# Design review: a nanobody against the toxin MazF

This site on the toxin MazF poses a mixed chemical problem. A loop and a nearby helix both present hydrophobic side chains among charged ones, so a binder has to cover greasy surface without stranding polar groups away from water.

Target sequence: MKRGDIVIVALPGDLGKPRPALILQSDLFSETGSVVLVPITSTVVESMIRLTVQPKPGNGLRELSQIMTDRITTTGRVKVGQVIGRLDQETMQEVSKRLTLFLGLV

Starting nanobody (VHH): QVQLQESGGGLVQPGGSLRLSCAASGSLSRFALTGWYRQAPGKQRELVAAITIDGALYYADSVKGRFTISRDNAKNTVYLQMNSLKPEDTAVYYCTAQDRRTGELYWGQGTQVTVSS

Computed backbone of the complex, before any changes:
């Protein structure tokens, strides 16, 4: 799995069931026991921080979805399931800009 | 009840400039972010520019270097200076603000910007 991959993961919390997630962790840290990601939801809300994305053949999403940049999560690498797709580079750059804003990085 | 009122839209020729204003009914300190979306006919809304309460800036790549967002906290007003306007900038521009406590997004009614020869 690589940064920008969309994977299936079961996270503790709200729904408790498998959901898509976007891998954020740099490929330079590919052998850590944990991985940093953000969940993807089909429950779209209005937000200047989150990014709404259309389903596309390349990203593996089946419906209008939202990247939850405000829910950065660390989970065990063994809990990460199958890679279902990949976010294109342009959208990944936009995600990075939203994360910079949310995290207060200059 | 937050109200956002846009002004400054209109018809302008390519290469021209417009300044949009958004007056908030209360203090801008309520919002983590304030900014501008636009929506061209038949297109999805896109975030054009935003400014955080602590002054961090966002610009869409399509407007960077041409548009400048700013604010005046004493007047509770956010501005979008739009220079070097192009026909593709034609859209309804919406002022938006995101509540720092609840995350709720507030919208103005929109102001039309038309760039045409």
């Amino acid at each position: 799995m690589k940064r920008g991959d969309i994977v299936i993961v079961a996270l503790p919390g709200d729904l408790g069931k498998p959901r898509p997630a976007l891998i954020l962790q740099s490929d330079l840290f590919s052998e850590t026991g944990s991985v940093v990601l953000v969940p993807i939801t089909s429950t779209v809300v209005e937000s200047m921080i989150r990014l709404t994305v259309q389903p596309k053949p390349g990203n593996g999403l089946r419906e209008l979805s939202q990247i939850m940049t405000d829910r950065i999560t660390t989970t065990g690498r063994v809990k990460v399931g199958q890679v279902i797709g990949r976010l294109d580079q342009e959208t990944m750059q936009e995600v990075s800009k939203r994360l910079t804003l949310f995290l207060g990085l200059v | 009840q937050v109200q956002l009122q846009e002004s400054g839209g209109g018809l302008v020729q390519p290469g021209g400039s417009l300044r949009l204003s958004c007056a908030a009914s209360g203090s801008l300190s309520r919002f983590a972010l304030t900014g501008w979306y636009r929506q061209a006919p038949g297109k999805q809304r896109e975030l054009v520019a935003a400014i955080t309460i602590d002054g961090a800036l966002y610009y869409a790549d399509s407007v960077k270097g041409r548009f400048t967002i700013s604010r005046d906290n004493a007047k509770n007003t956010v501005y979008l200076q739009m220079n070097s306007l192009k026909p593709e900038d034609t859209a309804v521009y919406y002022c938006t603000a995101q509540d720092r406590r609840t995350g709720e997004l507030y919208w103005g009614q929109g102001t039309q910007v038309t760039v045409s020869s």

Residues are numbered sequentially along each chain, not by an antibody scheme. Every complex described here is a model, and every outcome is a prediction drawn from those models rather than a measurement.

At the start, the binder's L33, Y37, Q98, L105 and W107 meet the target loop from E46 to I49. The binder's T52, Y58, Y59 and D61 face the helix carrying target E94, K97 and L101. Each variant is compared with the parent sequence, meaning the best design up to that point.

## 1. Y58->N

With Y58->N, the modelled interaction gets much weaker. In the parent sequence, this CDR2 tyrosine lies against target E94, K97 and L101 and hydrogen bonds to E94. Asparagine is probably too short to replace either the ring's coverage or the hydroxyl's reach, although the variant has no reliable placement in which to check.

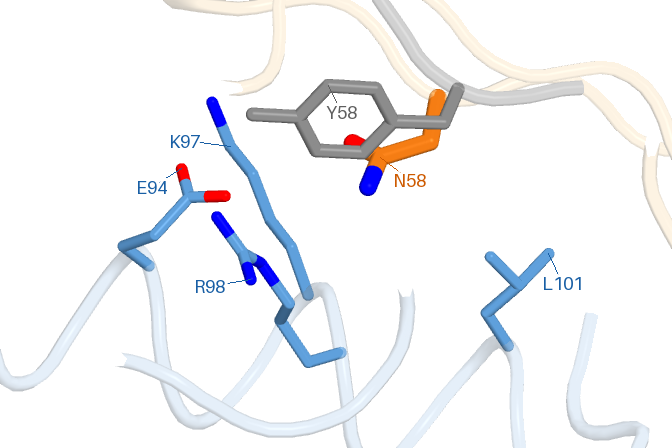
Y58->N beside target E94, K97, R98 and L101, with the old side chain gray, the new one orange and target residues blue. Dashes in these pictures mark polar contacts in a single prediction; the discussion ignores those that don't recur across predictions.

## 2. G35->D

G35->D is computed to be strongly unfavorable. The CDR1 glycine only grazes target M48, and with aspartate the binding geometry becomes uncertain. A likely reason is that the change puts both bulk and a negative charge where the methionine needs nonpolar room.

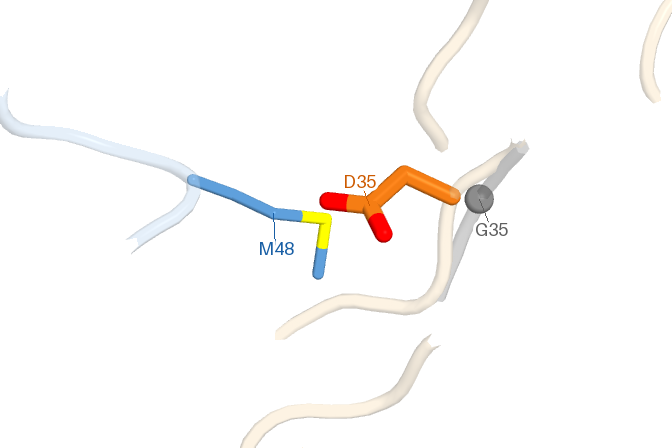
G35->D near target M48, with the variant laid onto the parent's pose.

## 3. L33->S

The change L33->S is predicted to weaken binding sharply. Leucine in CDR1 rests against target M48 and I49, while the serine variant cannot be placed with confidence. A small polar side chain presumably leaves this hydrophobic part of the loop poorly covered.

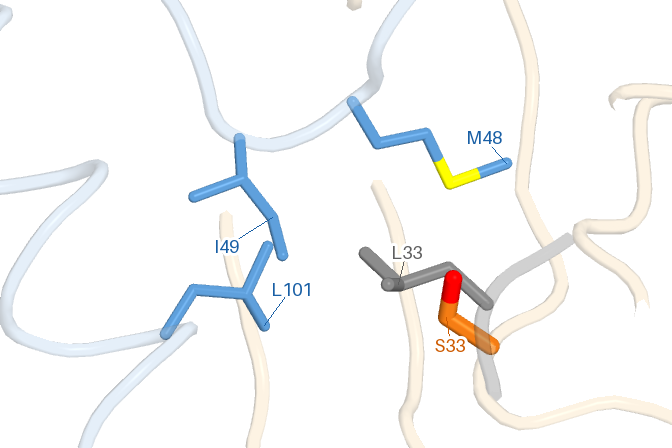
L33->S with target M48, I49 and L101.

## 4. T52->A

T52->A performs about as well in silico as the parent sequence, which is retained. The CDR2 threonine sits against target L101, and alanine hardly reaches it. That contact appears to contribute little, perhaps because binder Y58 also covers the same leucine.

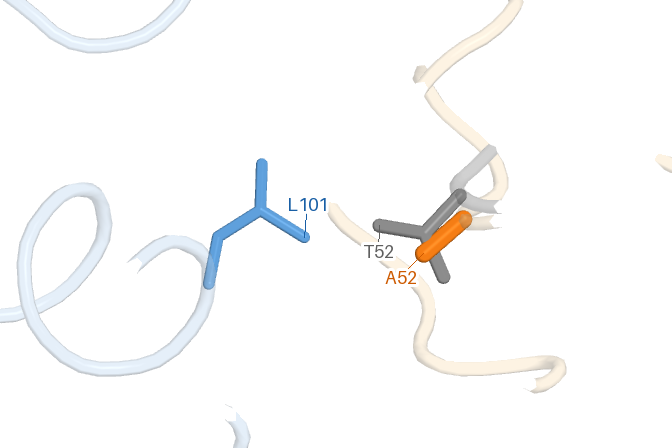
T52->A next to target L101.

## 5. A56->V

The A56->V variant outperforms the parent sequence in silico and replaces it. Alanine in CDR2 only brushes target L101, whereas valine settles against both L101 and G104. The added hydrophobic surface at the end of the helix seems to outweigh losses elsewhere: binder L33 leaves target I49, and binder Q98 loses its hydrogen bond to the target M48 backbone.

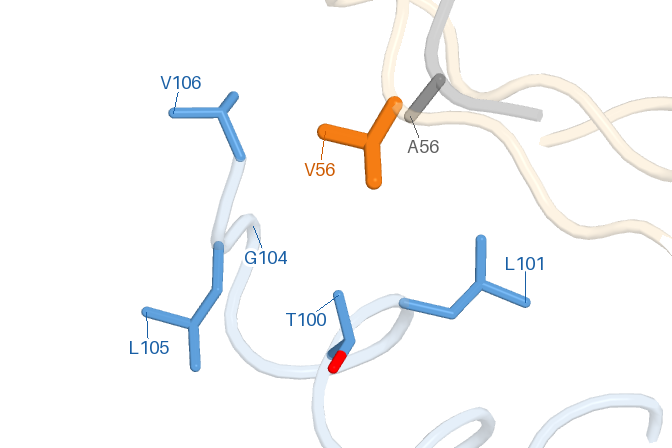
A56->V among target T100, L101, G104, L105 and V106.

## 6. A50->S/T52->I/Y59->L

Together, A50->S/T52->I/Y59->L make the modelled interaction far weaker. In the parent's CDR2, A50 and T52 lie at the fringe of target L101, and the Y59 backbone hydrogen bonds to target K97. Leucine could in principle keep a backbone bond, but no dependable complex emerges. The old contacts do not explain so large a loss or single out one change.

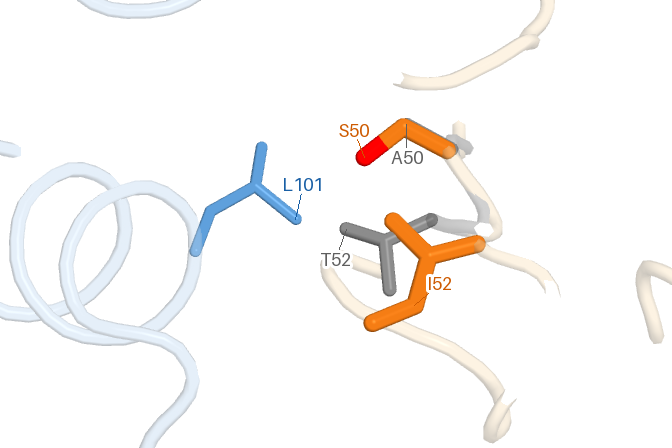
T52->I and A50->S near target L101, with the variant superposed on the parent's pose.

## 7. T34->V

T34->V is predicted to strengthen binding and is carried forward with V56. The CDR1 threonine has no lasting contact with the target, and valine only skims M48. Around that target methionine, binder T96 gains a contact and binder L47 loses one. Valine is close to threonine in shape but lacks the hydroxyl, so the benefit may come indirectly from altered local packing.

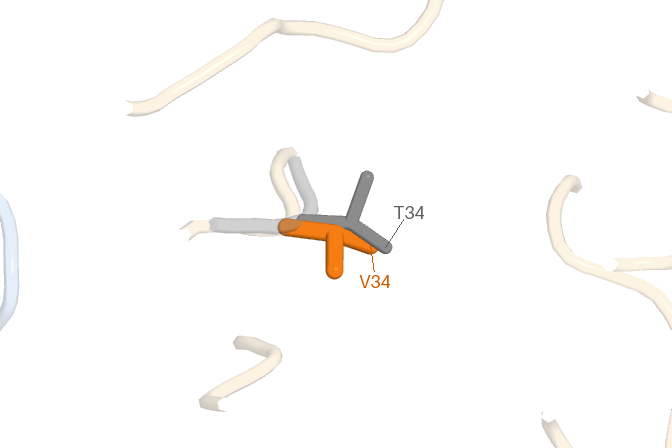
T34->V, with no target residue close enough to be drawn.

## 8. D99->G/R101->Y/G103->A

The CDR3 combination D99->G/R101->Y/G103->A is computed to be favorable, and all three changes join the parent sequence. Positions 99 and 101 make no persistent target contact before or after, but A103 reaches target V45, which glycine does not.

The binder T102 backbone also gains a hydrogen bond to target S47, and binder L47 and Q98 close against target M48 as T96 withdraws. This suggests that CDR3 settles differently along the target loop, though no single change can take the credit.

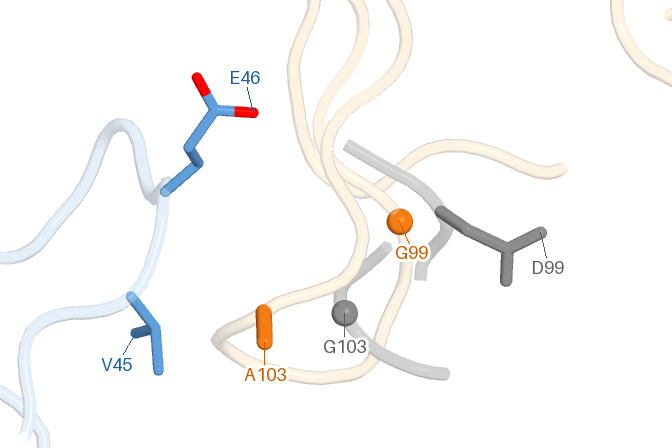
G103->A and D99->G with target V45 and E46, the old binder laid onto the new pose.

## 9. L33->I/V56->A/Y58->F

L33->I/V56->A/Y58->F underperforms in silico. Isoleucine keeps the leucine's contacts with target M48 and L101. Alanine retains target G104 but gives up T100, and phenylalanine stays against target K97 and L101 while losing both the hydrogen bond and the packing with E94. The smaller residue at 56 and the missing hydroxyl at 58 are both plausible costs, which this variant cannot separate.

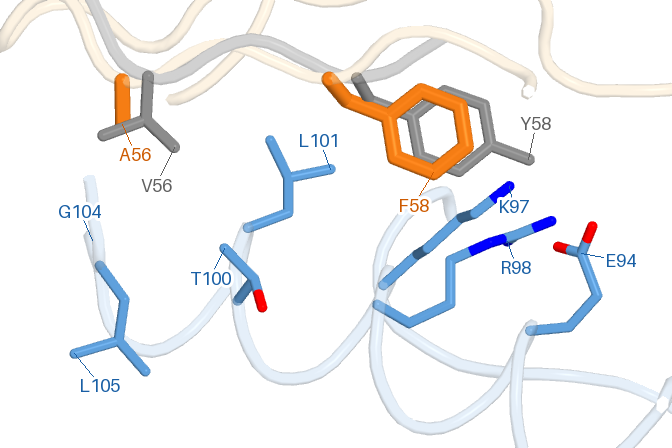
Y58->F and V56->A with target E94, K97, R98, T100, L101, G104 and L105.

## 10. Y58->N/Y59->I/L105->H

Predicted binding falls steeply with Y58->N/Y59->I/L105->H. The parent's Y58 and Y59 engage the target helix, while its CDR3 L105 lies along target E46, S47 and M48. Both halves of the interface are altered, and the variant's position is unresolved. Y58->N is very damaging alone in an earlier parent, so little can be concluded about its companions.

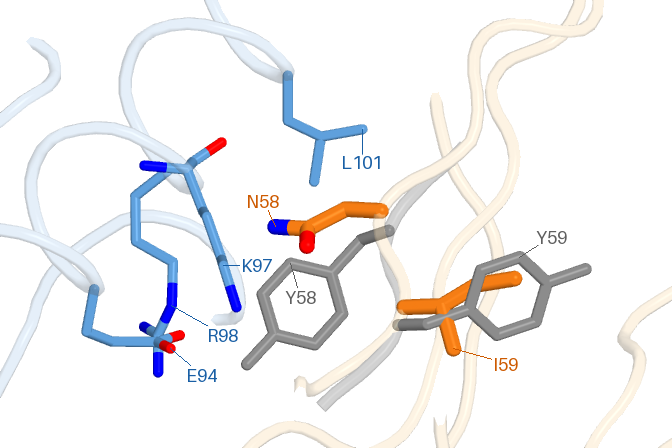
Y58->N and Y59->I beside target E94, K97, R98 and L101.

## 11. Y58->Q

The modelled interaction gets weaker with Y58->Q. Glutamine still leans on target K97 and L101 but neither touches nor hydrogen bonds to E94. Elsewhere, binder A50 gains target L101 and binder L47 loses target M48. Glutamine's extra length may explain why the penalty is milder than with asparagine, yet it apparently cannot span the helix face as tyrosine does.

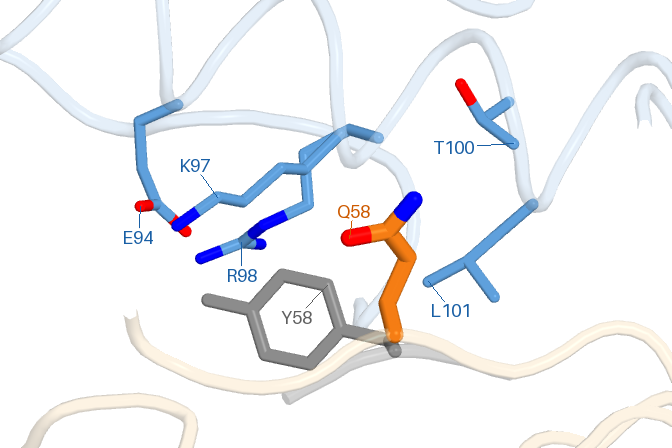
Y58->Q against target E94, K97, R98, T100 and L101.

## 12. Y58->H/T102->I/L105->Q

Y58->H/T102->I/L105->Q is computed to be unfavorable. Histidine keeps target K97 and L101 but loses E94. In CDR3, isoleucine preserves the backbone bond to target S47 and the contacts with I49, R50 and D70, and adds target F102, but it lacks the threonine's hydrogen bond to D70. Glutamine keeps the leucine's loop contacts and adds a bond to the target S47 backbone.

Binder T96 also replaces L47 against target M48, and binder V56 loses target T100. The lost bonds to the acidic residues may outweigh the gains, but the changes are not isolated.

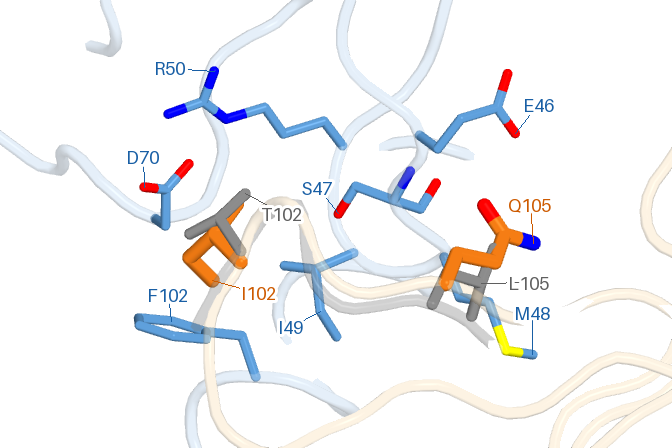
T102->I and L105->Q with target E46, S47, M48, I49, R50, D70 and F102.

## 13. A103->R

A103->R is predicted to weaken binding. Like alanine, arginine contacts target V45, but it also brings a positive charge close to target R50. Repulsion is the likely cost. A hydrogen bond from binder Y37 to the target S47 backbone and a salt bridge from binder R45 to target E46 both appear, without making up the difference.

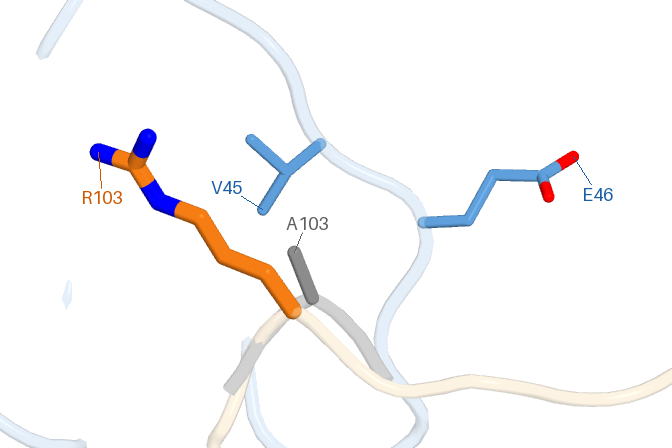
A103->R near target V45 and E46.

## 14. Y58->R/Y59->F/T102->M

The variant Y58->R/Y59->F/T102->M underperforms by a wide margin in silico, and its docking is uncertain. It removes the hydroxyl groups with which the parent can bond to target E94 and D70. Arginine might pair with E94, but it would also sit near the positive target K97. Which change matters most remains open.

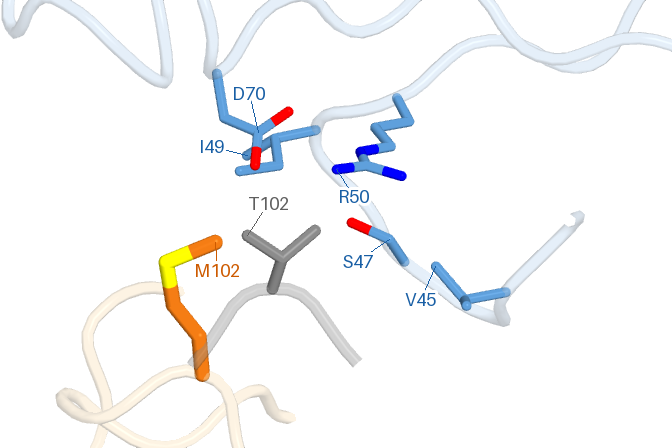
T102->M with target V45, S47, I49, R50 and D70, the variant overlaid on the parent's pose.

## 15. G35->L/A50->F/Y58->D

A much weaker modelled interaction follows from G35->L/A50->F/Y58->D. The small binder residues G35 and A50 lightly border target M48, so leucine and phenylalanine could crowd it. Aspartate removes the ring at 58 and would bring a negative charge toward target E94. With no trustworthy structure for the variant, these remain inferences from the parent.

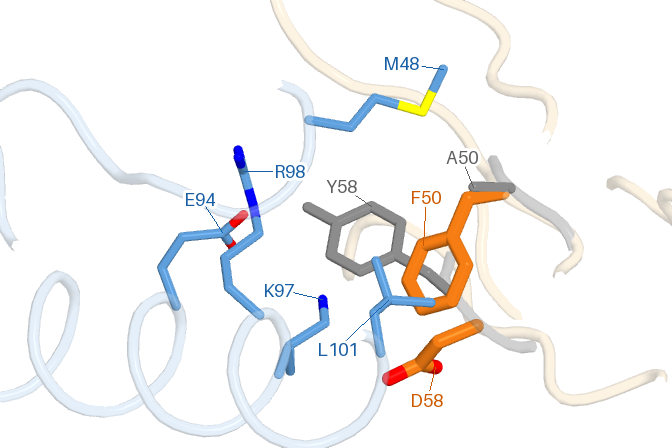
Y58->D and A50->F with target M48, E94, K97, R98 and L101, the variant laid onto the parent's pose.

## 16. G35->Y/L57->F/Y58->N

G35->Y/L57->F/Y58->N is computed to be highly unfavorable and yields no well-defined complex. In the parent, G35 has only marginal contact with target M48, as does CDR2 L57 with target L101. Aromatic rings may not fit at these positions, but losing the helix contacts of binder Y58 could account for the result alone.

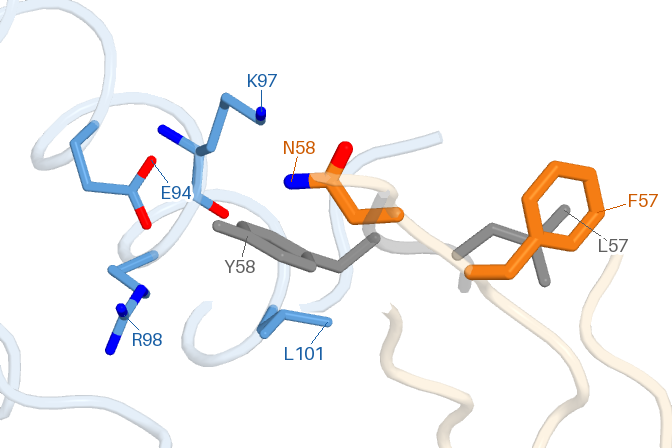
Y58->N and L57->F with target E94, K97, R98 and L101, the variant superposed on the parent's pose.

## 17. L105->Y

On its own, L105->Y is predicted to weaken binding greatly. The binder's leucine fits along target E46, S47 and M48, whereas the tyrosine variant finds no convincing arrangement. Glutamine keeps those contacts in variant 12, so the trouble is more likely the large, rigid ring than its polar hydroxyl.

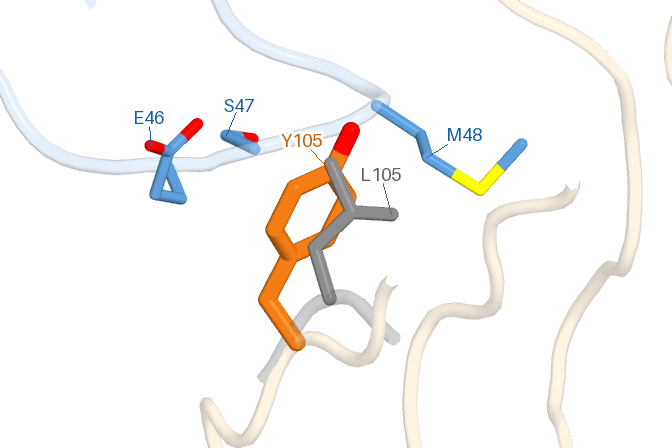
Binder L105->Y beside target E46, S47 and M48.

## 18. T96->W

T96->W underperforms severely in silico. The threonine, at the base of CDR3, sits just at the edge of target M48. Tryptophan leaves the complex poorly determined, probably because its bulky ring takes space needed by the methionine or by neighboring binder side chains.

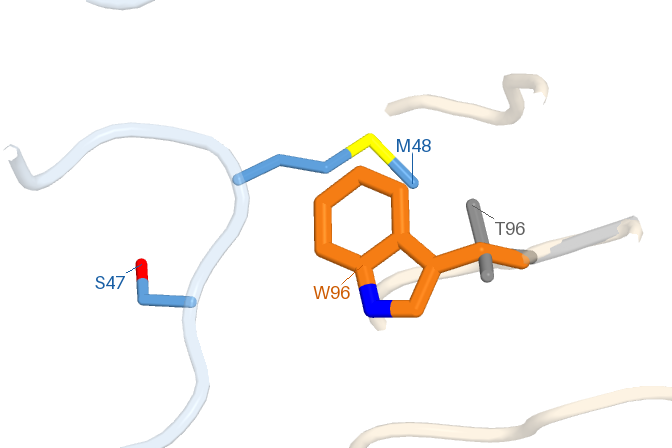
T96->W near target S47 and M48, with the variant overlaid on the parent's pose.

## The resulting design and what the site asks for

The best design is variant 8, which carries T34->V/A56->V/D99->G/R101->Y/G103->A. It far outperforms the starting nanobody in silico, and its interface is predicted with confidence.

Final sequence: QVQLQESGGGLVQPGGSLRLSCAASGSLSRFALVGWYRQAPGKQRELVAAITIDGVLYYADSVKGRFTISRDNAKNTVYLQMNSLKPEDTAVYYCTAQGRYTAELYWGQGTQVTVSS

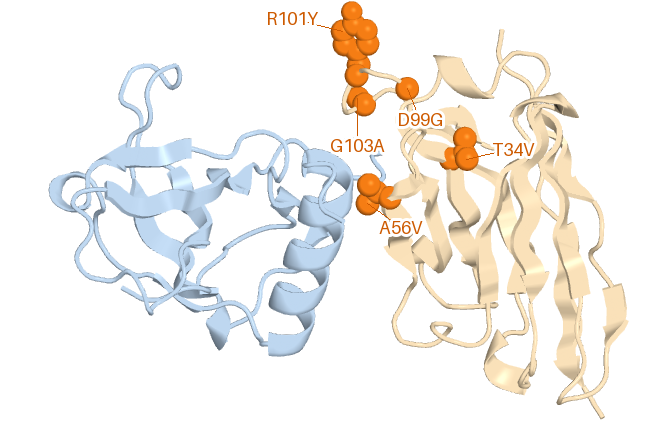
The whole final complex, with the target pale blue, the binder pale orange and side chains that differ from the start as orange spheres.

On the target helix, the predictions favor tyrosine at binder position 58, where it covers target K97 and L101 and hydrogen bonds to E94. Every variant replacing it fares worse. The binder's Y59 backbone and acidic D61 hold target K97, and valine is preferred to alanine at binder position 56, near target T100 and G104.

On the target loop, they favor a roomy, largely hydrophobic enclosure for M48, formed by binder L33, Y37, L47, Q98 and L105, with valine at 34. Around it, binder T102 hydrogen bonds to target S47 and D70, binder W107 bonds to target E46, and the small, neutral binder A103 meets target V45.

In the binder, the predictions argue against a small polar residue at 33, an acid at 35, large aromatic rings at 96 or 105, and positive charge at 103. Glycine remains the best-supported choice at 35, probably because it leaves space for the target's methionine.